# Mutations in a minibinder designed against an Imm33-like domain

The binder covered a stretch of β-sheet on its target, an Imm33-like domain-containing protein from Pseudomonadota, together with the loops around that sheet. The strands presented aromatic and aliphatic side chains, and several acidic residues lay along the rim. The binder was an 89-residue minibinder that met this surface with two helices and the loop between them. All structures and outcomes here were computed, and none was confirmed by experiment.

Target sequence: MNINEIQANICLKFGSDLCEIDPNGKIGIALASLNLSPIYGVRVKPENGTEGWYIWAGERSDEHDFFQPVHAAHIIDLLPEAAPYLALEPGYKFIIDRDGYEDVWRDEEGGVLSNNKDLN

Starting binder sequence: DEEEEEEREELLRELRKAKRTARRLFFDPPGDKEFREKVDRIKKKIRYYLREIKKAISSGSSSKKIRKALRILLRLIEELKELMKEKSQ

The two are predicted to dock like this:
Amino acid sequence: MNINEIQANICLKFGSDLCEIDPNGKIGIALASLNLSPIYGVRVKPENGTEGWYIWAGERSDEHDFFQPVHAAHIIDLLPEAAPYLALEPGYKFIIDRDGYEDVWRDEEGGVLSNNKDLN
Amino acid sequence: DEEEEEEREELLRELRKAKRTARRLFFDPPGDKEFREKVDRIKKKIRYYLREIKKAISSGSSSKKIRKALRILLRLIEELKELMKEKSQ
């Protein structure tokens, strides 16, 4: 099953429209800790060349440089566990790990991260 | 049968509340590095019990078995709440 089919299945499973990611669009990813667990994802409204995704593993930090911009095409190599979820529409969040934990939901307010609005 | 269905509905409501609390606690970062390992161990246990309860519900396990696991989950959530409260400086 290719990644497009996997992403469509995840969107169907969790009641999301299919919002394909532009491979040349950017996502925010915390590169330093991707081997940790769990893996978190939040999608906000895409703006200014971003796809709206912010992804990290383990502990999130409020430090300015915690997230680095990465072209979305690279996520399959960097963090393949997250790739199935990347077509979820803005407002979705997920928490997954490598042991079968999966929690996916949509916030009413479009997936705003807690107090850290600066993912934009 | 009706009593069993009512108990299962109550369990589902409590589980949804517990899951919302866990989501909030998971997204709230710990402050101190030495504290981090203790928090991570509890969060891992919480994820384990959430997954096991989901499996038990899907497989039709009895309400008594699910209630036992839920009780453990709620204790872990309370323990995590207290730890995060101590980290608030």
């Amino acid at each position: 099953m290719n990644i497009n089919e996997i992403q469509a299945n995840i969107c169907l499973k969790f009641g999301s429209d299919l919002c394909e990611i532009d491979p040349n669009g950017k996502i925010g990813i915390a590169l330093a800790s991707l081997n940790l667990s769990p893996i978190y994802g939040v999608r906000v409204k895409p703006e200014n060349g971003t796809e709206g995704w912010y992804i990290w593993a383990g502990e999130r930090s409020d430090e300015h440089d915690f997230f680095q911009p990465v072209h979305a095409a690279h996520i399959i190599d960097l963090l393949p566990e997250a790739a199935p979820y990347l077509a979820l529409e803005p407002g979705y969040k997920f928490i997954i790990d490598r042991d079968g934990y999966e929690d996916v939901w949509r916030d009413e307010e479009g997936g705003v991260l807690s107090n850290n609005k600066d993912l934009n | 049968d009706e009593e069993e269905e009512e108990e299962r509905e109550e369990l589902l409501r409590e589980l949804r509340k517990a899951k919302r609390t866990a989501r909030r606690l998971f997204f709230d970062p710990p402050g101190d590095k030495e504290f981090r390992e203790k928090v991570d161990r509890i969060k891992k246990k919480i994820r384990y019990y959430l997954r096991e309860i989901k499996k038990a519900i899907s497989s039709g396990s009895s309400s008594k078995k699910i209630r036992k696991a839920l009780r453990i989950l709620l204790r872990l959530i309370e323990e995590l709440k207290e730890l995060m409260k101590e980290k608030s400086q």

In the starting design, binder F26 and F27 on helix 1 lay against the sheet, with binder R23 beside the target's D103 and W105. Binder P30 in the loop and R36 on helix 2 rested on the target's E59. Further along helix 2, binder R47, L50 and R51 met the target loop that runs from D97 to Y101. Each mutant was made from the current lead, meaning the best design up to that point, and was compared with it. Mutations were carried forward only when a mutant came out ahead.

Mutant 1. Changing R to K at position 23 and R to E at position 36 put the design far behind in the prediction. Binder R23 had formed a salt bridge with the target's D103 and lain against its W105, while binder R36 had rested on target E59. The mutant could not be placed on the target with confidence. Lysine keeps the charge but lacks arginine's flat guanidinium group, and a glutamate near E59 might be repelled, so either mutation could have been responsible.

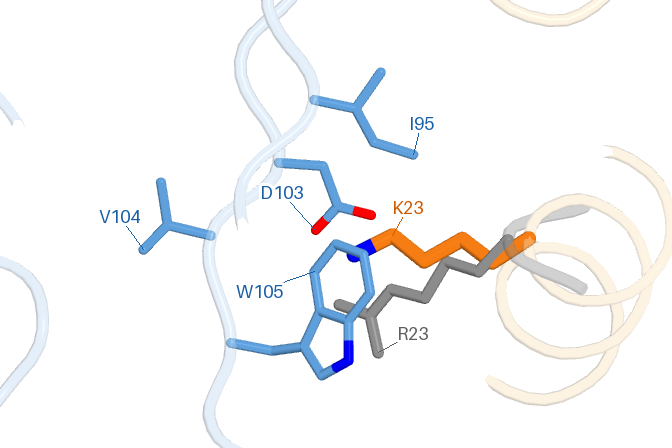
R to K at position 23, laid onto the earlier design's pose, with the old side chain in gray, the new one in orange and target residues I95, D103, V104 and W105 in blue. Each close-up shows one of several predicted models, with close polar atoms joined by dashes; the discussion ignores those that don't recur across predictions.

Mutant 2. With F to R at position 27, the design came out far behind. The binder's phenylalanine had nestled among the target's Y40, V42, W56, I95 and W105, and with arginine there no reliable binding pose emerged. Burying a charge among such nonpolar side chains is costly, which probably compounded the loss of the ring.

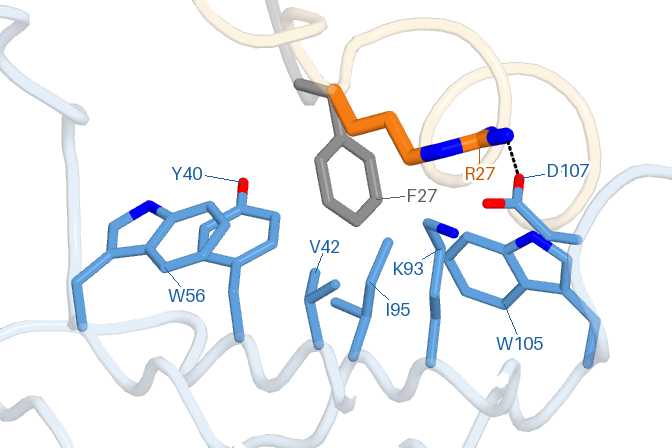
F to R at position 27, with target residues including Y40, V42, W56, I95 and W105.

Mutant 3. R to T at position 47 left the design far behind the current lead. Binder R47 had stretched along the target's P38 and Y101 and made a salt bridge with its D97. The prediction gave no trustworthy placement for the mutant. A short, neutral threonine presumably supplied neither the packing nor the charge pairing.

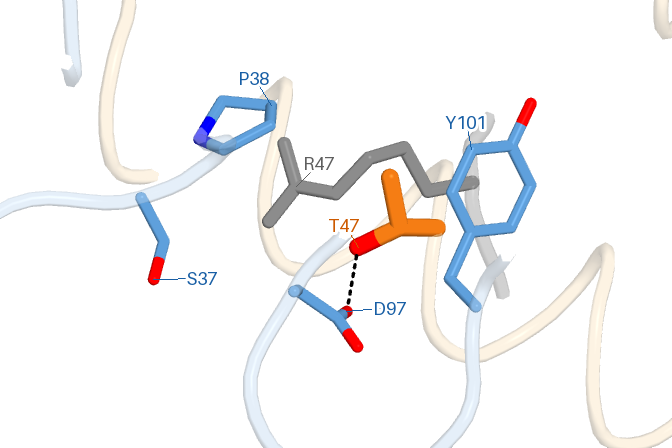
R to T at position 47, with target residues S37, P38, D97 and Y101.

Mutant 4. The pair K to R at position 19 and R to I at position 36 came out about level in the prediction and was not kept. Binder K19 had only grazed the target's D103, and arginine made similarly faint contact with target D103 and L119. At binder position 36, isoleucine rested on target E59 as arginine had. This suggested that a positive charge was not essential there, although opposing effects of the two mutations could not be excluded.

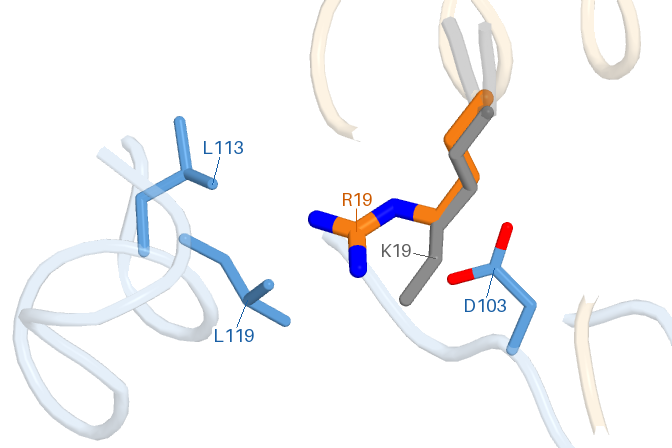
K to R at position 19, with target residues D103, L113 and L119.

Mutant 5. Mutating F to Y at position 27 set the design behind. The tyrosine stayed against the target's Y40, W56, I95 and W105 and added a hydrogen bond to the backbone of target F94, but it lost the contact with target V42. The new bond apparently did not repay the cost of fitting a hydroxyl into this hydrophobic site.

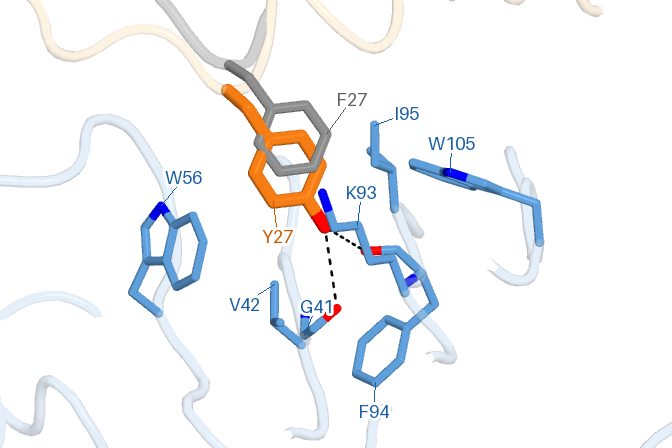
F to Y at position 27, with target residues including V42, W56, F94, I95 and W105.

Mutant 6. A design carrying F to Y at position 26 and R to I at position 47 came out behind in the prediction. Binder Y26 still touched target I95, but lost the packing and backbone hydrogen bond that F26 had made with target Y40. Binder I47 kept the contacts with target P38 and Y101 but could not pair with D97. The binder shifted, so that its K19 reached target Y101 and the backbone of E102, and its P30 left target E59. Binder R51 took over the salt bridge to target D97, giving up its hydrogen bond to D99 and its contact with G100. The setback could not be assigned to either mutation alone.

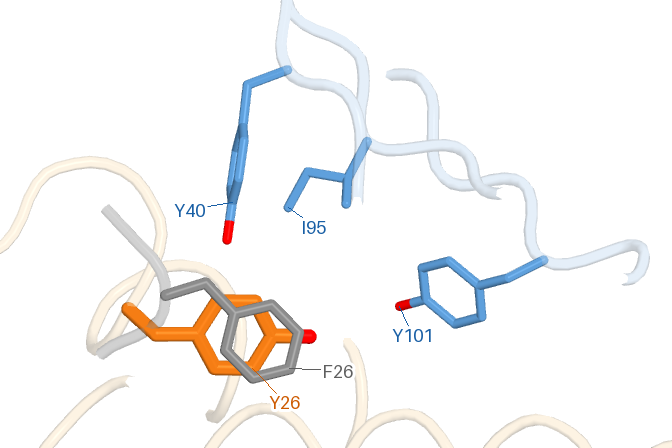
F to Y at position 26, with target residues Y40, I95 and Y101.

Mutant 7. Together, K to E at position 19 and F to R at position 27 came out far behind. Binder K19 had lain at the edge of target D103 and binder F27 in the hydrophobic patch, and the mutant had no dependable pose. Arginine at 27 had done comparable damage alone in mutant 2, so this result said little about the glutamate.

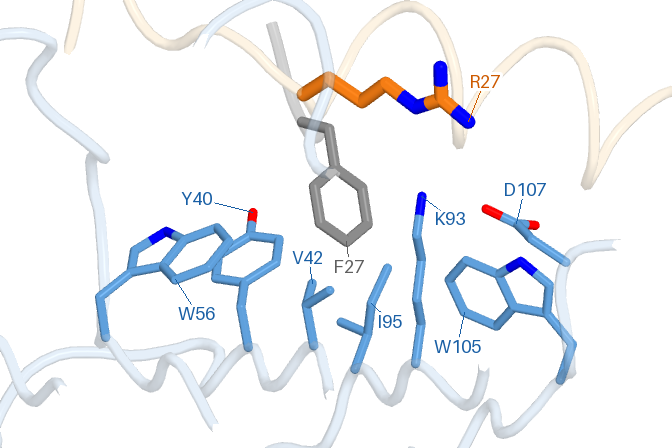
F to R at position 27, laid onto the earlier design's pose, with target residues including Y40, V42, W56, I95 and W105.

Mutant 8. The prediction placed F to Y at position 26 with R to Q at position 36 far behind the current lead. Binder F26 had engaged the target's Y40 and I95, and binder R36 its E59, but the mutant's placement was too uncertain to read new contacts from. Position 36 had accepted isoleucine in mutant 4, which made the tyrosine the likelier cause, though it was not tested alone.

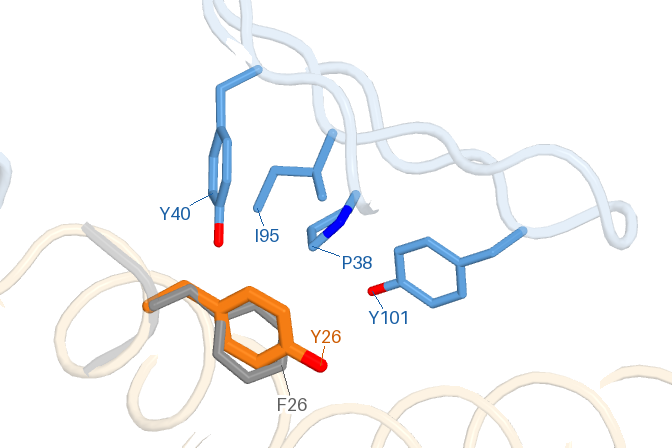
F to Y at position 26, with target residues P38, Y40, I95 and Y101.

Mutant 9. D to T at position 40 came out ahead in the prediction, and this design became the current lead. Binder D40 had made no consistent contact with the target, and threonine only brushed target E59. Elsewhere, binder K19 gained a salt bridge with target D103. Removing a negative charge near an acidic target residue may have helped, but the direct contacts were too faint to explain the gain.

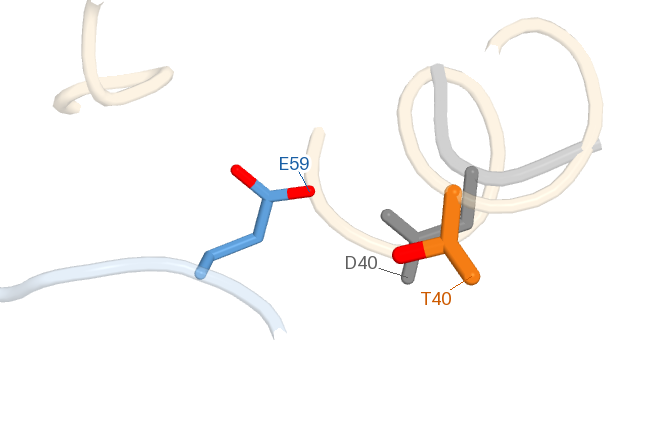
D to T at binder position 40, with target residue E59.

Mutant 10. After F to H at position 27, the design fell far behind the new lead. Binder F27 had been enclosed by the target's Y40, V42, W56, K93, I95 and W105. In a shifted pose, histidine made only glancing contact with target Y40, R60 and N116. Its ring is aromatic but smaller and much more polar, so the site appeared to need hydrophobic bulk as well as a flat shape.

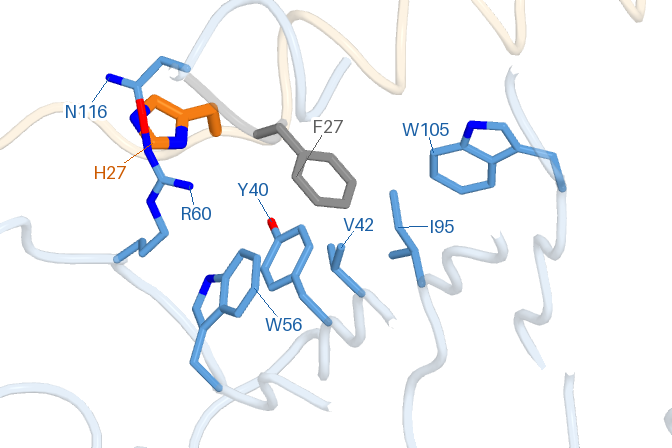
F to H at position 27, with target residues Y40, V42, W56, R60, I95, W105 and N116.

Mutant 11. Combining K to A at position 19 with F to Y at position 26 left the design far behind in the prediction. Alanine lost the salt bridge to target D103 and found no stable contact in its place. Binder Y26 merely skimmed target Y40, where F26 had made a backbone hydrogen bond and packed against both Y40 and I95. The binder took a different pose, and both losses may have contributed.

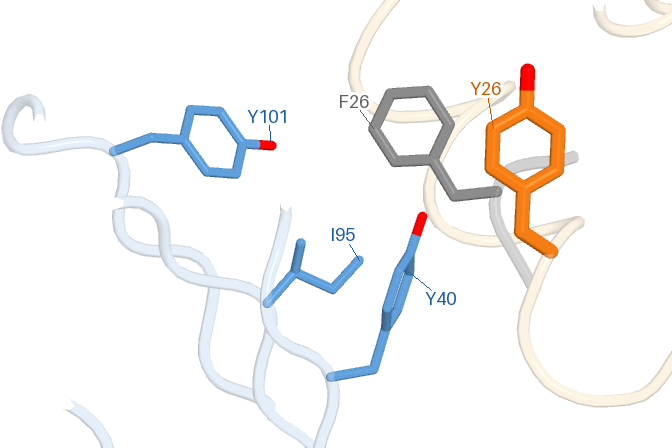
F to Y at position 26, shown beside target residues Y40, I95 and Y101.

Mutant 12. The mutation R to H at position 47 came out far behind. The arginine's contacts with the target's P38, Y101 and D97 gave way to a complex that could not be modelled with confidence. Histidine is shorter and mostly uncharged at neutral pH, so, like threonine, it probably could not replace the salt bridge.

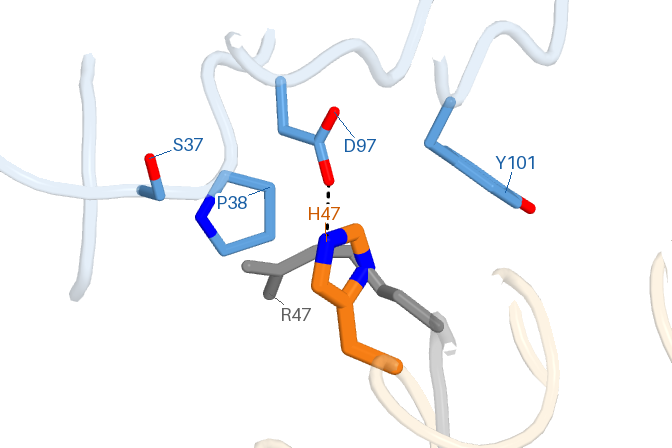
R to H at position 47, with target residues S37, P38, D97 and Y101.

Mutant 13. With P to E at position 29 and R to V at position 47, the design finished far behind the current lead. Binder P29 had rested on target R60, which glutamate scarcely reached despite its opposite charge. Binder V47 kept only target Y101, losing P38 and D97. As in mutant 6, binder R51 turned to target D97 at the expense of its hydrogen bond to D99 and its contact with G100. Binder K43 gained a hydrogen bond to target Y40, while binder F26 lost its own. Removing proline may also have loosened the loop, but the two effects were not separated.

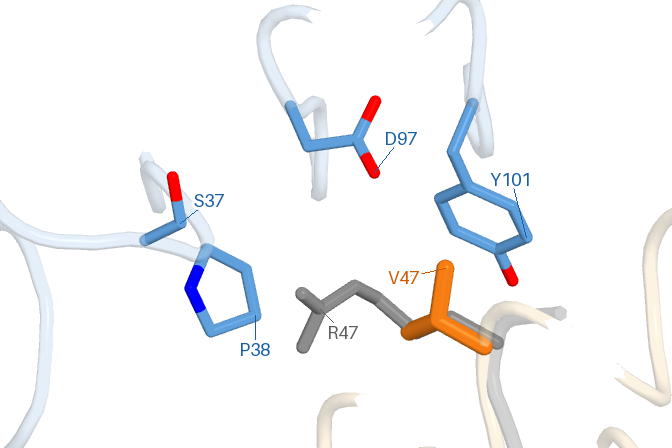
R to V at position 47, with target residues S37, P38, D97 and Y101.

Mutant 14. K to Y at position 19, paired with T to L at position 40, came out far behind in the prediction. The leucine packed against target E59 more fully than threonine had, but the tyrosine gave up the salt bridge to target D103 and only grazed Y101. In the shifted pose, binder R23 left the target's D103 and W105 for its P38, and binder R20 and R24 met D103 instead. Binder F26 also lost its backbone hydrogen bond to target Y40. The new contacts seemed a poor exchange, whichever mutation drove the shift.

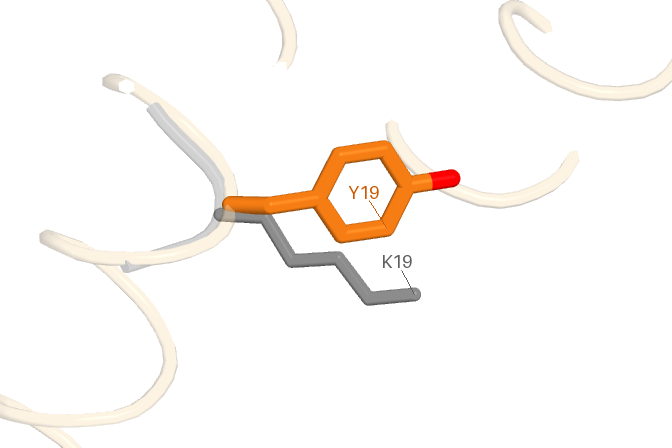
K to Y at position 19, with the old binder laid onto the new pose and no target residue near enough to be drawn.

Mutant 15. Making K to R at position 19 and P to A at position 29 put the design behind. The binder sat differently, with its R19 against target Y101 where K19 had paired with target D103. Alanine hardly reached target R60, on which proline had rested. Proline's rigidity may have helped to hold the loop in place, although this pair could not establish that.

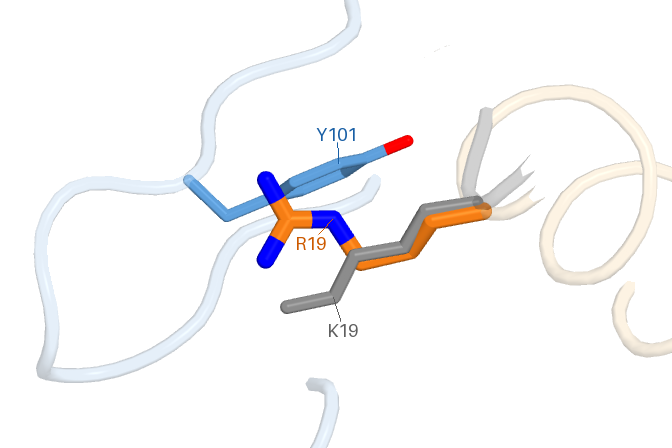
K to R at position 19, with the old binder laid onto the new pose and target residue Y101 drawn.

Mutant 16. A design with R to L at position 16 and K to R at position 19 came out ahead in the prediction, and both mutations joined T40 in the current lead. Binder R16 had had no lasting contact, whereas leucine lay against D118 and L119 near the target's C-terminus. Binder R19 kept the salt bridge with target D103 and added one with D118, as a broad guanidinium group can. Arginine at 19 had brought no gain in the pairings of mutants 4 and 15, so the benefit plausibly came from the leucine or from the combination.

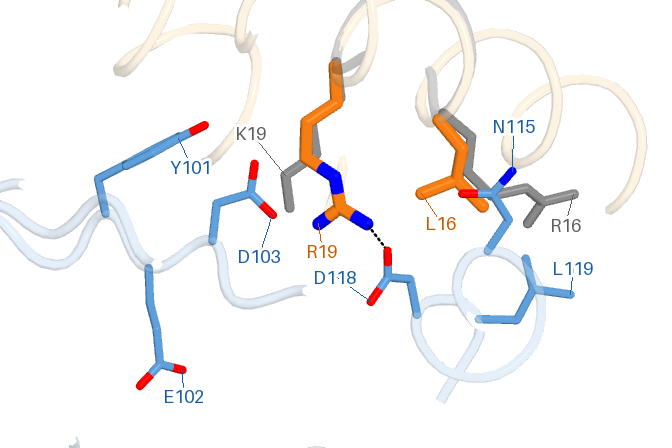
R to L at position 16 and K to R at position 19, with target residues including D103, N115, D118 and L119.

Mutant 17. F to M at position 27 came out behind the current lead. In a different pose, methionine retained the target's Y40, W56, I95 and W105, added K93 and a backbone hydrogen bond to R60, and lost V42. A flexible nonpolar chain seemed to suit the patch better than arginine or histidine had, but less well than the phenyl ring.

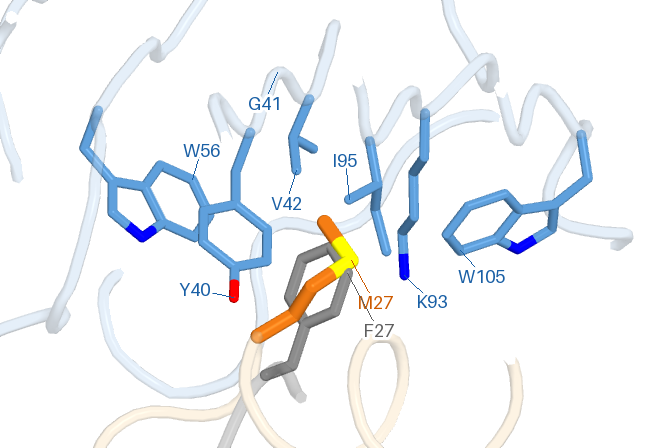
F to M at position 27, with target residues including Y40, V42, W56, K93, I95 and W105.

Mutant 18. Changing L to K at position 12 and I to L at position 57 moved the design ahead in the prediction, and both were kept. Binder L12 had just brushed target L119, and the longer lysine packed against it. Binder L57 touched the same residue lightly, where isoleucine had made no regular contact. Binder R19 gained a hydrogen bond to the backbone of target D118, and binder K54 both lay against target L119 and bonded to its backbone. The gain probably reflected a closer fit around the target's C-terminus, with neither mutation isolated.

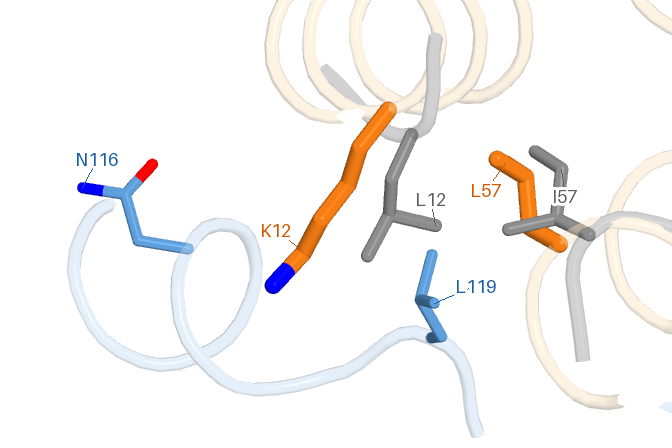
L to K at position 12 and I to L at position 57, with target residues N116 and L119.

Mutant 18 was the best design overall. It came out far ahead of the starting design, and its interface was predicted with confidence. It carried L to K at position 12, R to L at position 16, K to R at position 19, D to T at position 40 and I to L at position 57.

Final binder sequence: DEEEEEEREELKRELLKARRTARRLFFDPPGDKEFREKVTRIKKKIRYYLREIKKALSSGSSSKKIRKALRILLRLIEELKELMKEKSQ

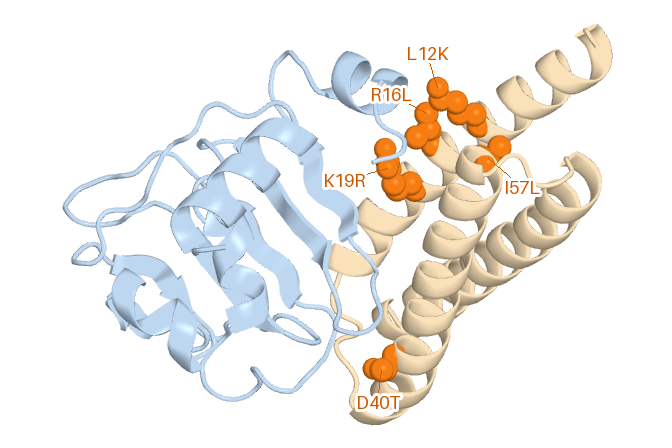
The whole final complex, with the target in pale blue, the binder in pale orange and the side chains that differ from the start as orange spheres.

The predictions favored a binder with a hydrophobic center and long basic side chains around it. At binder position 27 they favored phenylalanine, set among the target's Y40, V42, W56, I95 and W105. Tyrosine and methionine fell behind there, and arginine and histidine far behind. Phenylalanine also appeared preferable at binder position 26, against target Y40 and I95, although tyrosine was only tried alongside other mutations.

On the acidic rim, the predictions favored arginine at binder position 47, where it could both lie along target P38 and Y101 and pair with D97. Every design with a shorter, neutral residue there fell behind. The best design also held target D103 with binder R19 and R23, and kept binder P29 against target R60, though the evidence for these came from paired mutations.

The predicted gains came at the edges of the site. They favored threonine over aspartate at binder position 40, near target E59, and a mix of aliphatic packing and hydrogen bonds from binder K12, L16, R19 and K54 to the target's D118, L119 and N120. The changes to avoid, by these predictions, were polar or charged groups in the hydrophobic center and the loss of the basic side chains that reached the target's D97 and D103.